# Designing a minibinder against a bacterial thioesterase-like protein

The target is a thioesterase-like protein from bacteria. The site considered here spans a stretch of beta strand together with neighboring helix, strand and loop residues.

Target sequence: MTGGHGGAEPNGGPALHREAVRPEWIDYNGHMNLAYYLLAFDHATDALQDVVGLDAGYREATGGSVFVAEAHLTYASEVMPGEEIRIRTRVLDVDGKRLHLFHEMFAGPENAQEPGRLAATSELMILHVDLADRRTTPFPARVRERLEGMKAAQSAVPPPPQAGRRIEMKKKI

Starting binder, 64 residues long: MKYKRRFKVRKDQYLKVVNAFMQFLGLEMIVVFPFNSDYVYVDVFSDDEEVLDEIEKLYKELQQ

Structure prediction before any mutation:
Amino acid sequence: MTGGHGGAEPNGGPALHREAVRPEWIDYNGHMNLAYYLLAFDHATDALQDVVGLDAGYREATGGSVFVAEAHLTYASEVMPGEEIRIRTRVLDVDGKRLHLFHEMFAGPENAQEPGRLAATSELMILHVDLADRRTTPFPARVRERLEGMKAAQSAVPPPPQAGRRIEMKKKI
Amino acid sequence: MKYKRRFKVRKDQYLKVVNAFMQFLGLEMIVVFPFNSDYVYVDVFSDDEEVLDEIEKLYKELQQ
């Protein structure tokens, strides 16, 4: 099992992020605090950005970055001390400046057929922005091409049941 | 879900607020991050209006 190298995963979308639950993430109730669910999702979003070329070098060279406009969170089950979490990331849709992402966090033992127990989901609407101008701007063509490729590669896998409940990308007519 | 309440929360406090709200069962939440704002909106959805009433009480306490 490859840790943290989700870009080579076959079929059905990459697991962009893996990490062990740290002791300091556990609250006084003996379960992972919500803040660390969100941190882990941020790590998965960063991993996606790196895969598609929106990395630190891109930000330095261009001043372009991303901004999360909306996040829809579902909390399905608690994560226990000592468990590994794994985040699969799907590109649900993309256009000139908007990116609709869906993250699934799984916890506990996995096998060839199951990624583990679903712990949480994070559905994001993300905008490409120019940091200096503080305005939305189009993705570079190469970045958009990579995002479109991920969307196409994942299209054969049924959408998650949580996706699209509250967040959608309205298409121009 | 039948009912929705929107809460305006300082950007540097929203994780505390969202974490407190997640203690209630049967909720959906959307966090909306207005561009260039010091505030976020936490939209909470439930089929149980009494749960949202309790959440509103909790929100007011957290804003003290």
């Amino acid at each position: 099992m490859t840790g943290g190298h989700g870009g080579a995963e076959p079929n059905g979308g990459p697991a962009l992020h893996r990490e062990a639950v740290r002791p300091e993430w556990i609250d006084y109730n003996g379960h992972m605090n919500l803040a660390y669910y969100l941190l882990a999702f941020d790590h998965a979003t960063d991993a996606l950005q790196d895969v598609v070329g929106l990395d630190a070098g891109y930000r330095e060279a261009t001043g372009g970055s991303v901004f999360v406009a909306e996040a829809h969170l579902t909390y399905a089950s608690e994560v226990m001390p000592g468990e590994e979490i794994r985040i699969r990331t799907r590109v649900l849709d993309v256009d000139g400046k908007r990116l609709h992402l869906f993250h699934e966090m799984f916890a506990g033992p996995e096998n060839a057929q199951e990624p583990g127990r679903l712990a949480a989901t994070s559905e994001l609407m993300i905008l490409h922005v120019d940091l200096a101008d503080r305005r939305t701007t189009p993705f570079p063509a190469r970045v958009r091409e990579r995002l479109e490729g991920m969307k196409a590669a994942q299209s054969a896998v049924p959408p998650p049941p949580q996706a699209g409940r509250r967040i959608e990308m309205k298409k121009k007519i | 879900m039948k009912y929705k309440r929107r809460f305006k929360v300082r950007k540097d406090q929203y994780l505390k607020v969202v974490n407190a709200f997640m203690q209630f069962l049967g909720l959906e939440m959307i966090v909306v991050f207005p561009f260039n704002s010091d505030y976020v909106y936490v939209d909470v959805f439930s089929d149980d209006e009494e749960v949202l009433d309790e959440i509103e009480k909790l929100y007011k306490e957290l804003q003290q």

Every structure and outcome here is computed, and none has been confirmed by experiment. Each candidate is made from the best design so far, the parent sequence, and compared with it. Mutations always refer to the binder.

1. M29Q/V31M changes two residues in the second strand of the starting binder, which has no reliable placement on the target and so no contacts to assign. The candidate ranks worse and is dropped. Its placement is uncertain too, leaving the loss unexplained.

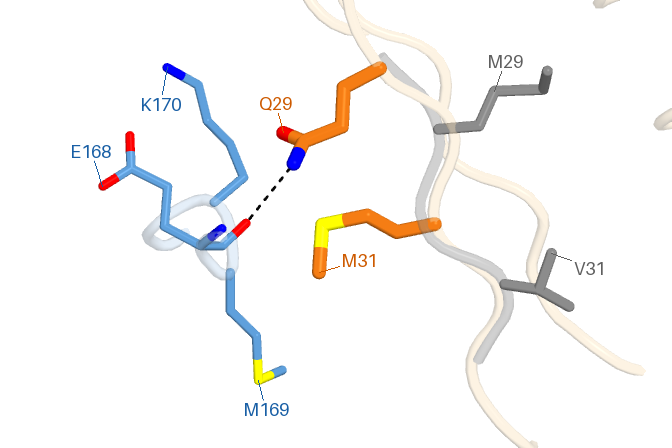
M29Q/V31M in an overlay near target Glu168, Met169 and Lys170, with old side chains gray, new ones orange and target residues blue. Dashes in these pictures mark polar contacts in a single prediction; only those that persist from model to model count as bonds in the text.

2. V31R puts a long, charged side chain in place of Val31, which has no established partner. The calculation disfavors it. No dependable pose emerges to suggest why, and the parent sequence stays.

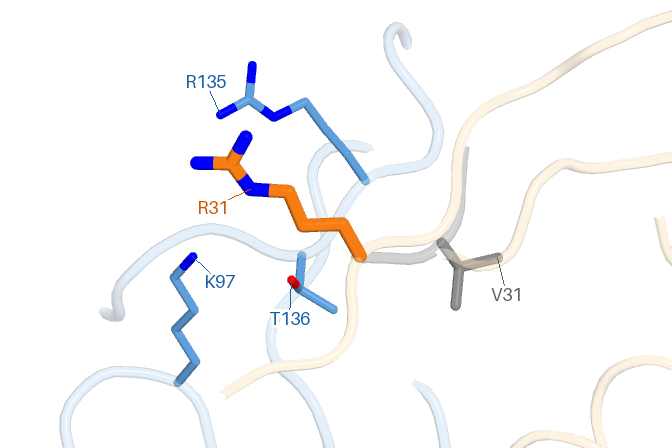
V31R in an overlay near target Lys97, Arg135 and Thr136.

3. M29Q alone swaps Met29, also without known contacts, for a polar residue of similar length. The result is a predicted loss. Glutamine is thus disfavored even without V31M, though there is still no settled interface to interpret.

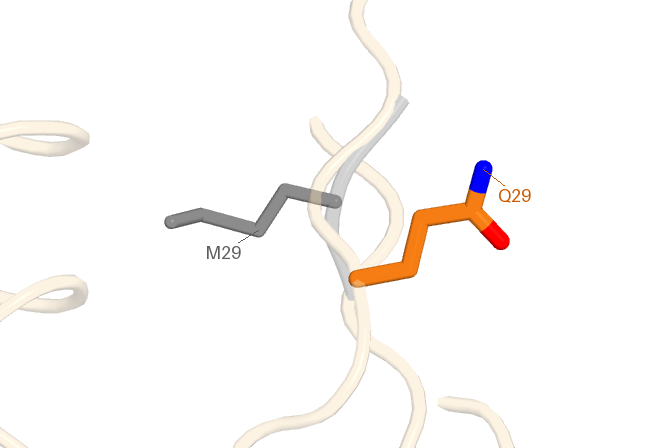
M29Q, with the two binders overlaid.

4. M22W/V31I enlarges one residue in the first helix and one in the second strand, neither with defined contacts so far. This candidate is predicted to bind better and becomes the parent sequence. The binder now has a clear pose: Trp22 lies against target Leu34, Tyr37, Leu73 and Tyr75, and the Ile31 backbone hydrogen-bonds to that of target Ala71. The broad indole ring plausibly fills a hydrophobic pocket while isoleucine supports pairing between the two proteins' strands, but their contributions cannot be separated.

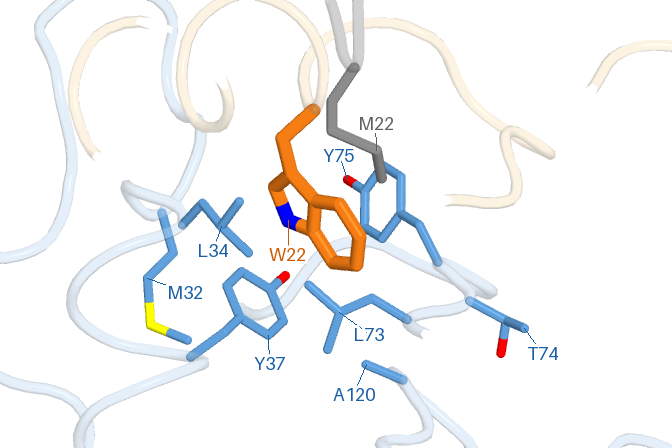
M22W among target Leu34, Tyr37, Leu73 and Tyr75.

5. I31V/F35E shortens Ile31, the backbone partner of target Ala71, and replaces loop residue Phe35, which rests on target Phe67, Val129, Arg134 and Arg135. A large predicted loss rules the pair out. The pose is no longer reliable. Glutamate may suit the nonpolar part of this patch poorly despite the nearby arginines, or the return to valine may be responsible.

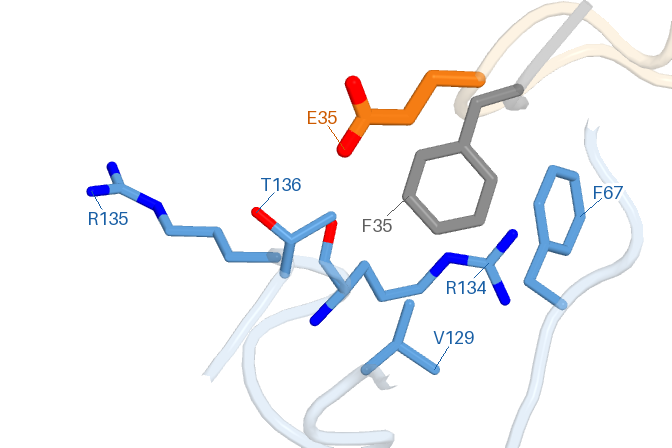
F35E beside target Phe67, Val129, Arg134 and Arg135.

6. I31E/F33M alters Ile31, paired with target Ala71, and Phe33, which covers target Phe67, Val68 and Ala69 and bonds to the Ala69 backbone. The candidate ranks far worse and is discarded. It has no trustworthy placement. Glutamate favors strands less than isoleucine does, and methionine lacks a flat ring for packing, so either could undermine the pairing.

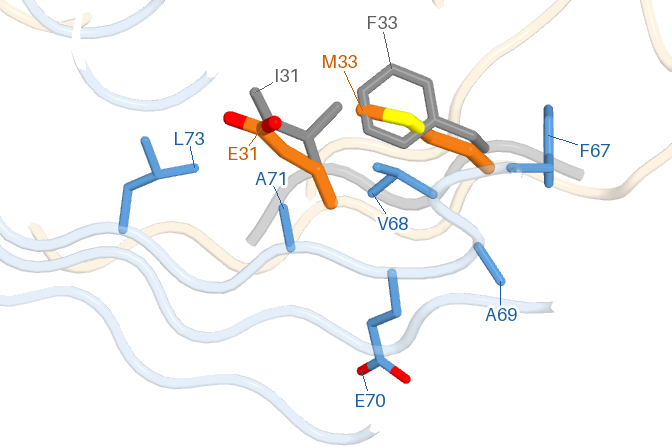
I31E/F33M along target Phe67 through Ala71.

7. K11S/L15F/E28V/V32I changes four positions. Lys11 in a loop and Lys11's helical neighbor Leu15 only graze target Phe67 and Leu38, respectively. In the second strand, Val32 touches target Glu70, while Glu28 hydrogen-bonds to target His72 and forms salt bridges with Arg165 and Arg166. The calculation strongly disfavors the set, and none of it is kept. The pose dissolves into uncertainty. Losing the charge of Glu28 is a plausible cause, though the other mutations may contribute.

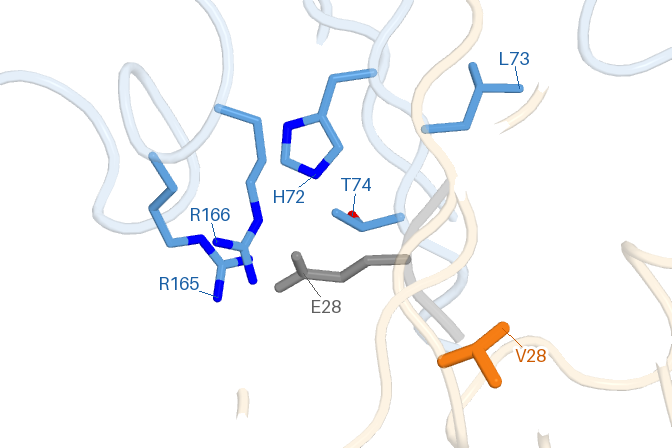
E28V in an overlay near target His72, Arg165 and Arg166.

8. W22Y puts a smaller aromatic ring where Trp22 meets target Leu34, Tyr37, Leu73 and Tyr75. The ranking hardly moves, so tryptophan stays. Tyr22 keeps the Leu34 and Tyr75 contacts and hydrogen-bonds to the target backbone at Thr74 and Tyr75, which may make up for its reduced packing.

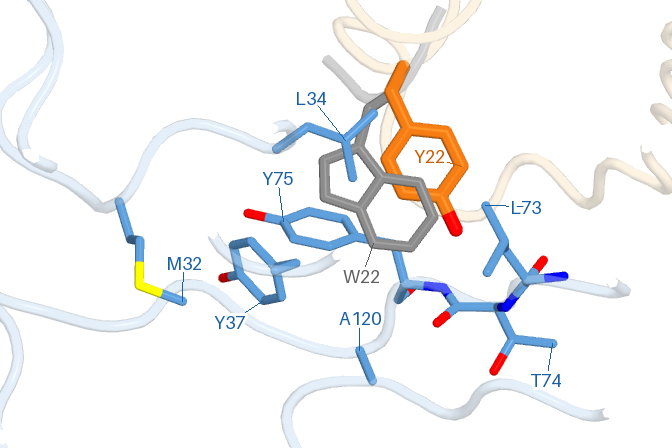
W22Y among target Leu34, Tyr37, Thr74 and Tyr75.

9. L27F/E28L replaces Leu27, a loop residue with no consistent partner, and Glu28, which engages target His72, Arg165 and Arg166. The pair is predicted to destabilize the complex greatly and is rejected. No reliable pose remains. Suspicion again falls on putting a hydrophobic residue beside two arginines, although an effect of Phe27 cannot be excluded.

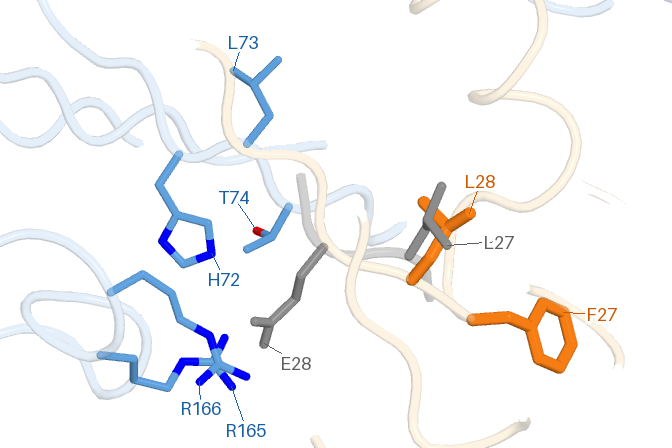
L27F/E28L in an overlay near target His72, Arg165 and Arg166.

10. N36R lengthens loop residue Asn36, which hydrogen-bonds to the backbone of target Arg134. Predicted binding is about the same, and asparagine is retained. Arg36 lies against target Arg134 and bonds to the backbone there and at Asp133. Repulsion between the two arginines, along with a lost contact between binder Phe35 and target Arg135, may cancel any benefit.

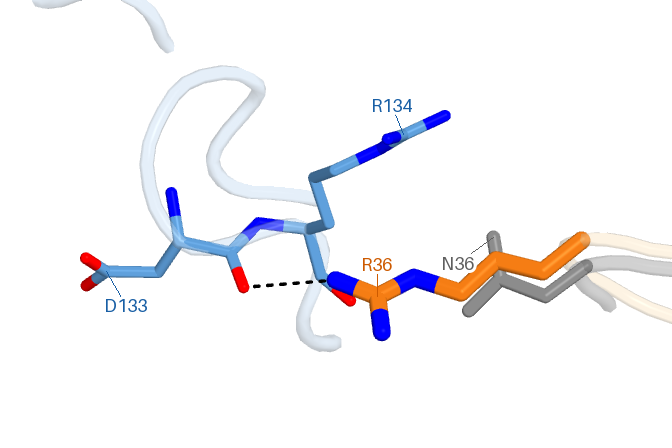
N36R next to target Asp133 and Arg134.

11. F35L trades the ring that contacts target Phe67, Val129, Arg134 and Arg135 for a smaller, branched side chain. The calculation favors it, and it joins the parent sequence. Leu35 touches only target Phe67 and Arg135. The contacts do not explain the gain, though leucine may fit more comfortably while keeping the position nonpolar.

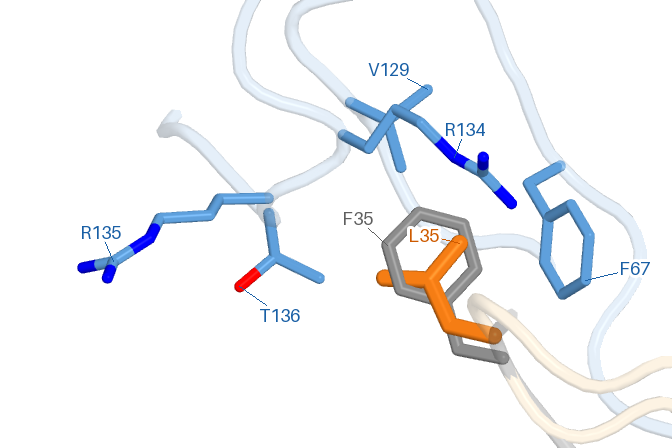
F35L beside target Phe67, Val129, Arg134 and Arg135.

12. Q23R/M29L changes Gln23, a loop residue with no lasting contact, and Met29, whose backbone pairs with target Leu73. The candidate ranks about level and is not adopted. Arg23 finds no steady partner, and Leu29 keeps the backbone bond, consistent with an essentially unchanged interface.

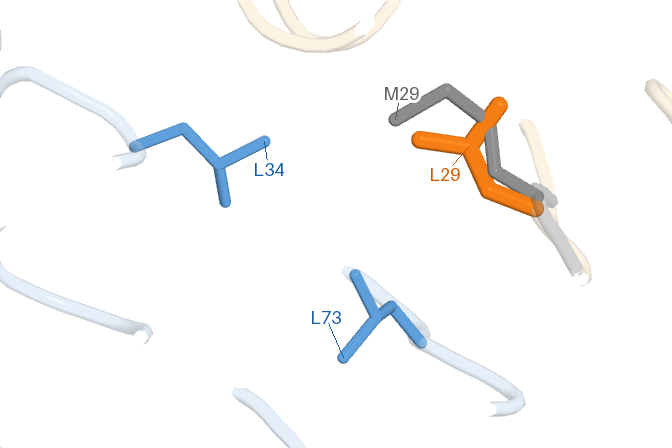
M29L near target Leu34 and Leu73.

13. M29F/F33W enlarges Met29, paired with target Leu73, and Phe33, which sits on target Phe67, Val68 and Ala69. There is no clear predicted change, so the parent sequence stands. Both backbone bonds survive. Phe29 adds packing against target Leu34 and Leu73, and Trp33 spreads over Phe67, Val68, Glu70 and Ala71. Binder Glu28, however, loses its salt bridge to target Arg165, possibly offsetting the added surface.

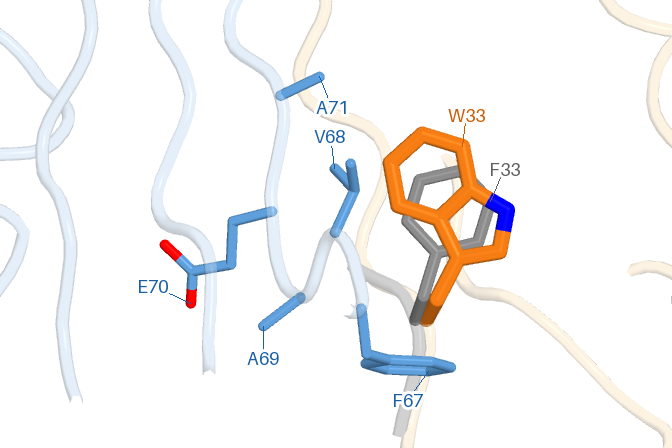
F33W along target Phe67 through Ala71.

14. E28L/I31V removes the acid that meets target His72, Arg165 and Arg166 and trims the residue paired with target Ala71. This candidate is predicted to bind far worse and is set aside. Its placement is unresolved. Every candidate that replaces Glu28 or Ile31 has now lost the pose, suggesting that both matter, although neither has been replaced alone.

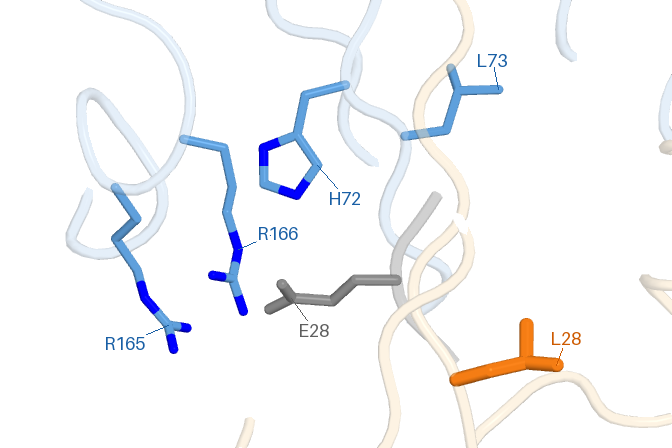
E28L in an overlay near target His72, Arg165 and Arg166.

15. Q23R/L27I changes two loop residues, neither in regular contact with the target. The pair is predicted to stabilize the complex and is carried forward. Arg23 now rests against target His31 and Tyr75 and forms a salt bridge with Glu78, while Ile27 has no steady partner. Since the same arginine made no such contacts in candidate 12, Ile27 may help shape the loop to present it, though the two candidates also differ at position 29.

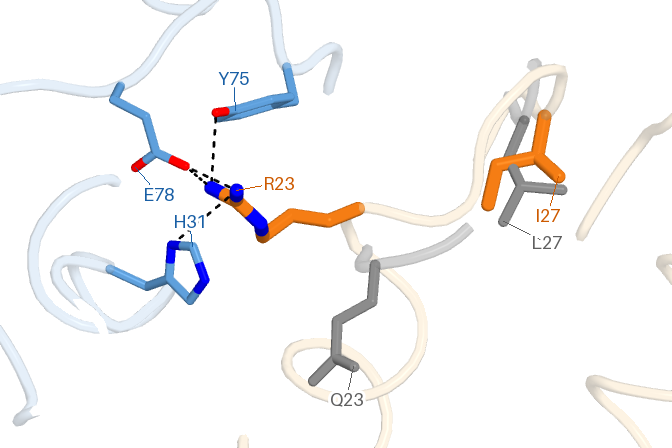
Q23R/L27I in an overlay near target His31, Tyr75 and Glu78.

16. K4A/K11Y/M29L/Q63M changes Met29, the backbone partner of target Leu73, and three residues without persistent contacts in this parent sequence: Lys4 in the first strand, Lys11 in a loop and Gln63 in the second helix. The outcome is a predicted gain, and all four are kept. Leu29 preserves the backbone bond and the others still lack steady partners, so their contacts offer no explanation. An effect on the binder's own fold is possible.

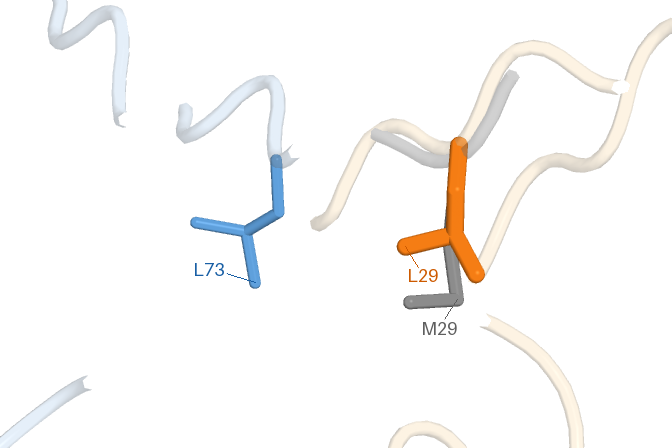
M29L beside target Leu73.

Candidate 16 is the best design overall. It ranks far better than the start, has a confidently predicted interface and carries K4A/K11Y/M22W/Q23R/L27I/M29L/V31I/F35L/Q63M.

Final sequence: MKYARRFKVRYDQYLKVVNAFWRFLGIELIIVFPLNSDYVYVDVFSDDEEVLDEIEKLYKELMQ

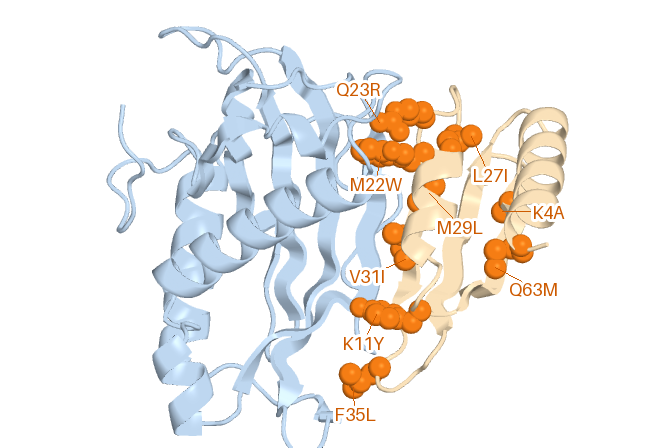
The final complex, with the target pale blue, the binder pale orange and side chains that differ from the start as orange spheres.

The predictions favor a binder that pairs a strand with the target's own, with backbone bonds from binder positions 29, 31 and 33 to target Leu73, Ala71 and Ala69. Hydrophobic residues suit this strand: methionine, leucine or phenylalanine at 29, isoleucine at 31 and an aromatic ring at 33. Alongside them, binder Glu28 meets target His72 and Arg165, binder Val32 touches target Glu70, and binder Ile30 and Phe45 lie against target Arg166.

Beyond the strand, the calculation favors tryptophan or tyrosine at binder position 22, against target Leu34 and Tyr75, with binder Val18 and Asn19 also covering Leu34. Arg23, accompanied by Ile27, reaches target Glu78. At the strand's other end, leucine is preferred to phenylalanine at 35, beside target Phe67, and asparagine suffices at 36 for bonding to target Arg134.

The changes to avoid are a hydrophobic residue at 28, valine or glutamate at 31, methionine at 33 and glutamate at 35. Each appears in a large predicted loss, though always with other mutations. Extra bulk at 29, 33 or 36 adds contacts without a predicted gain.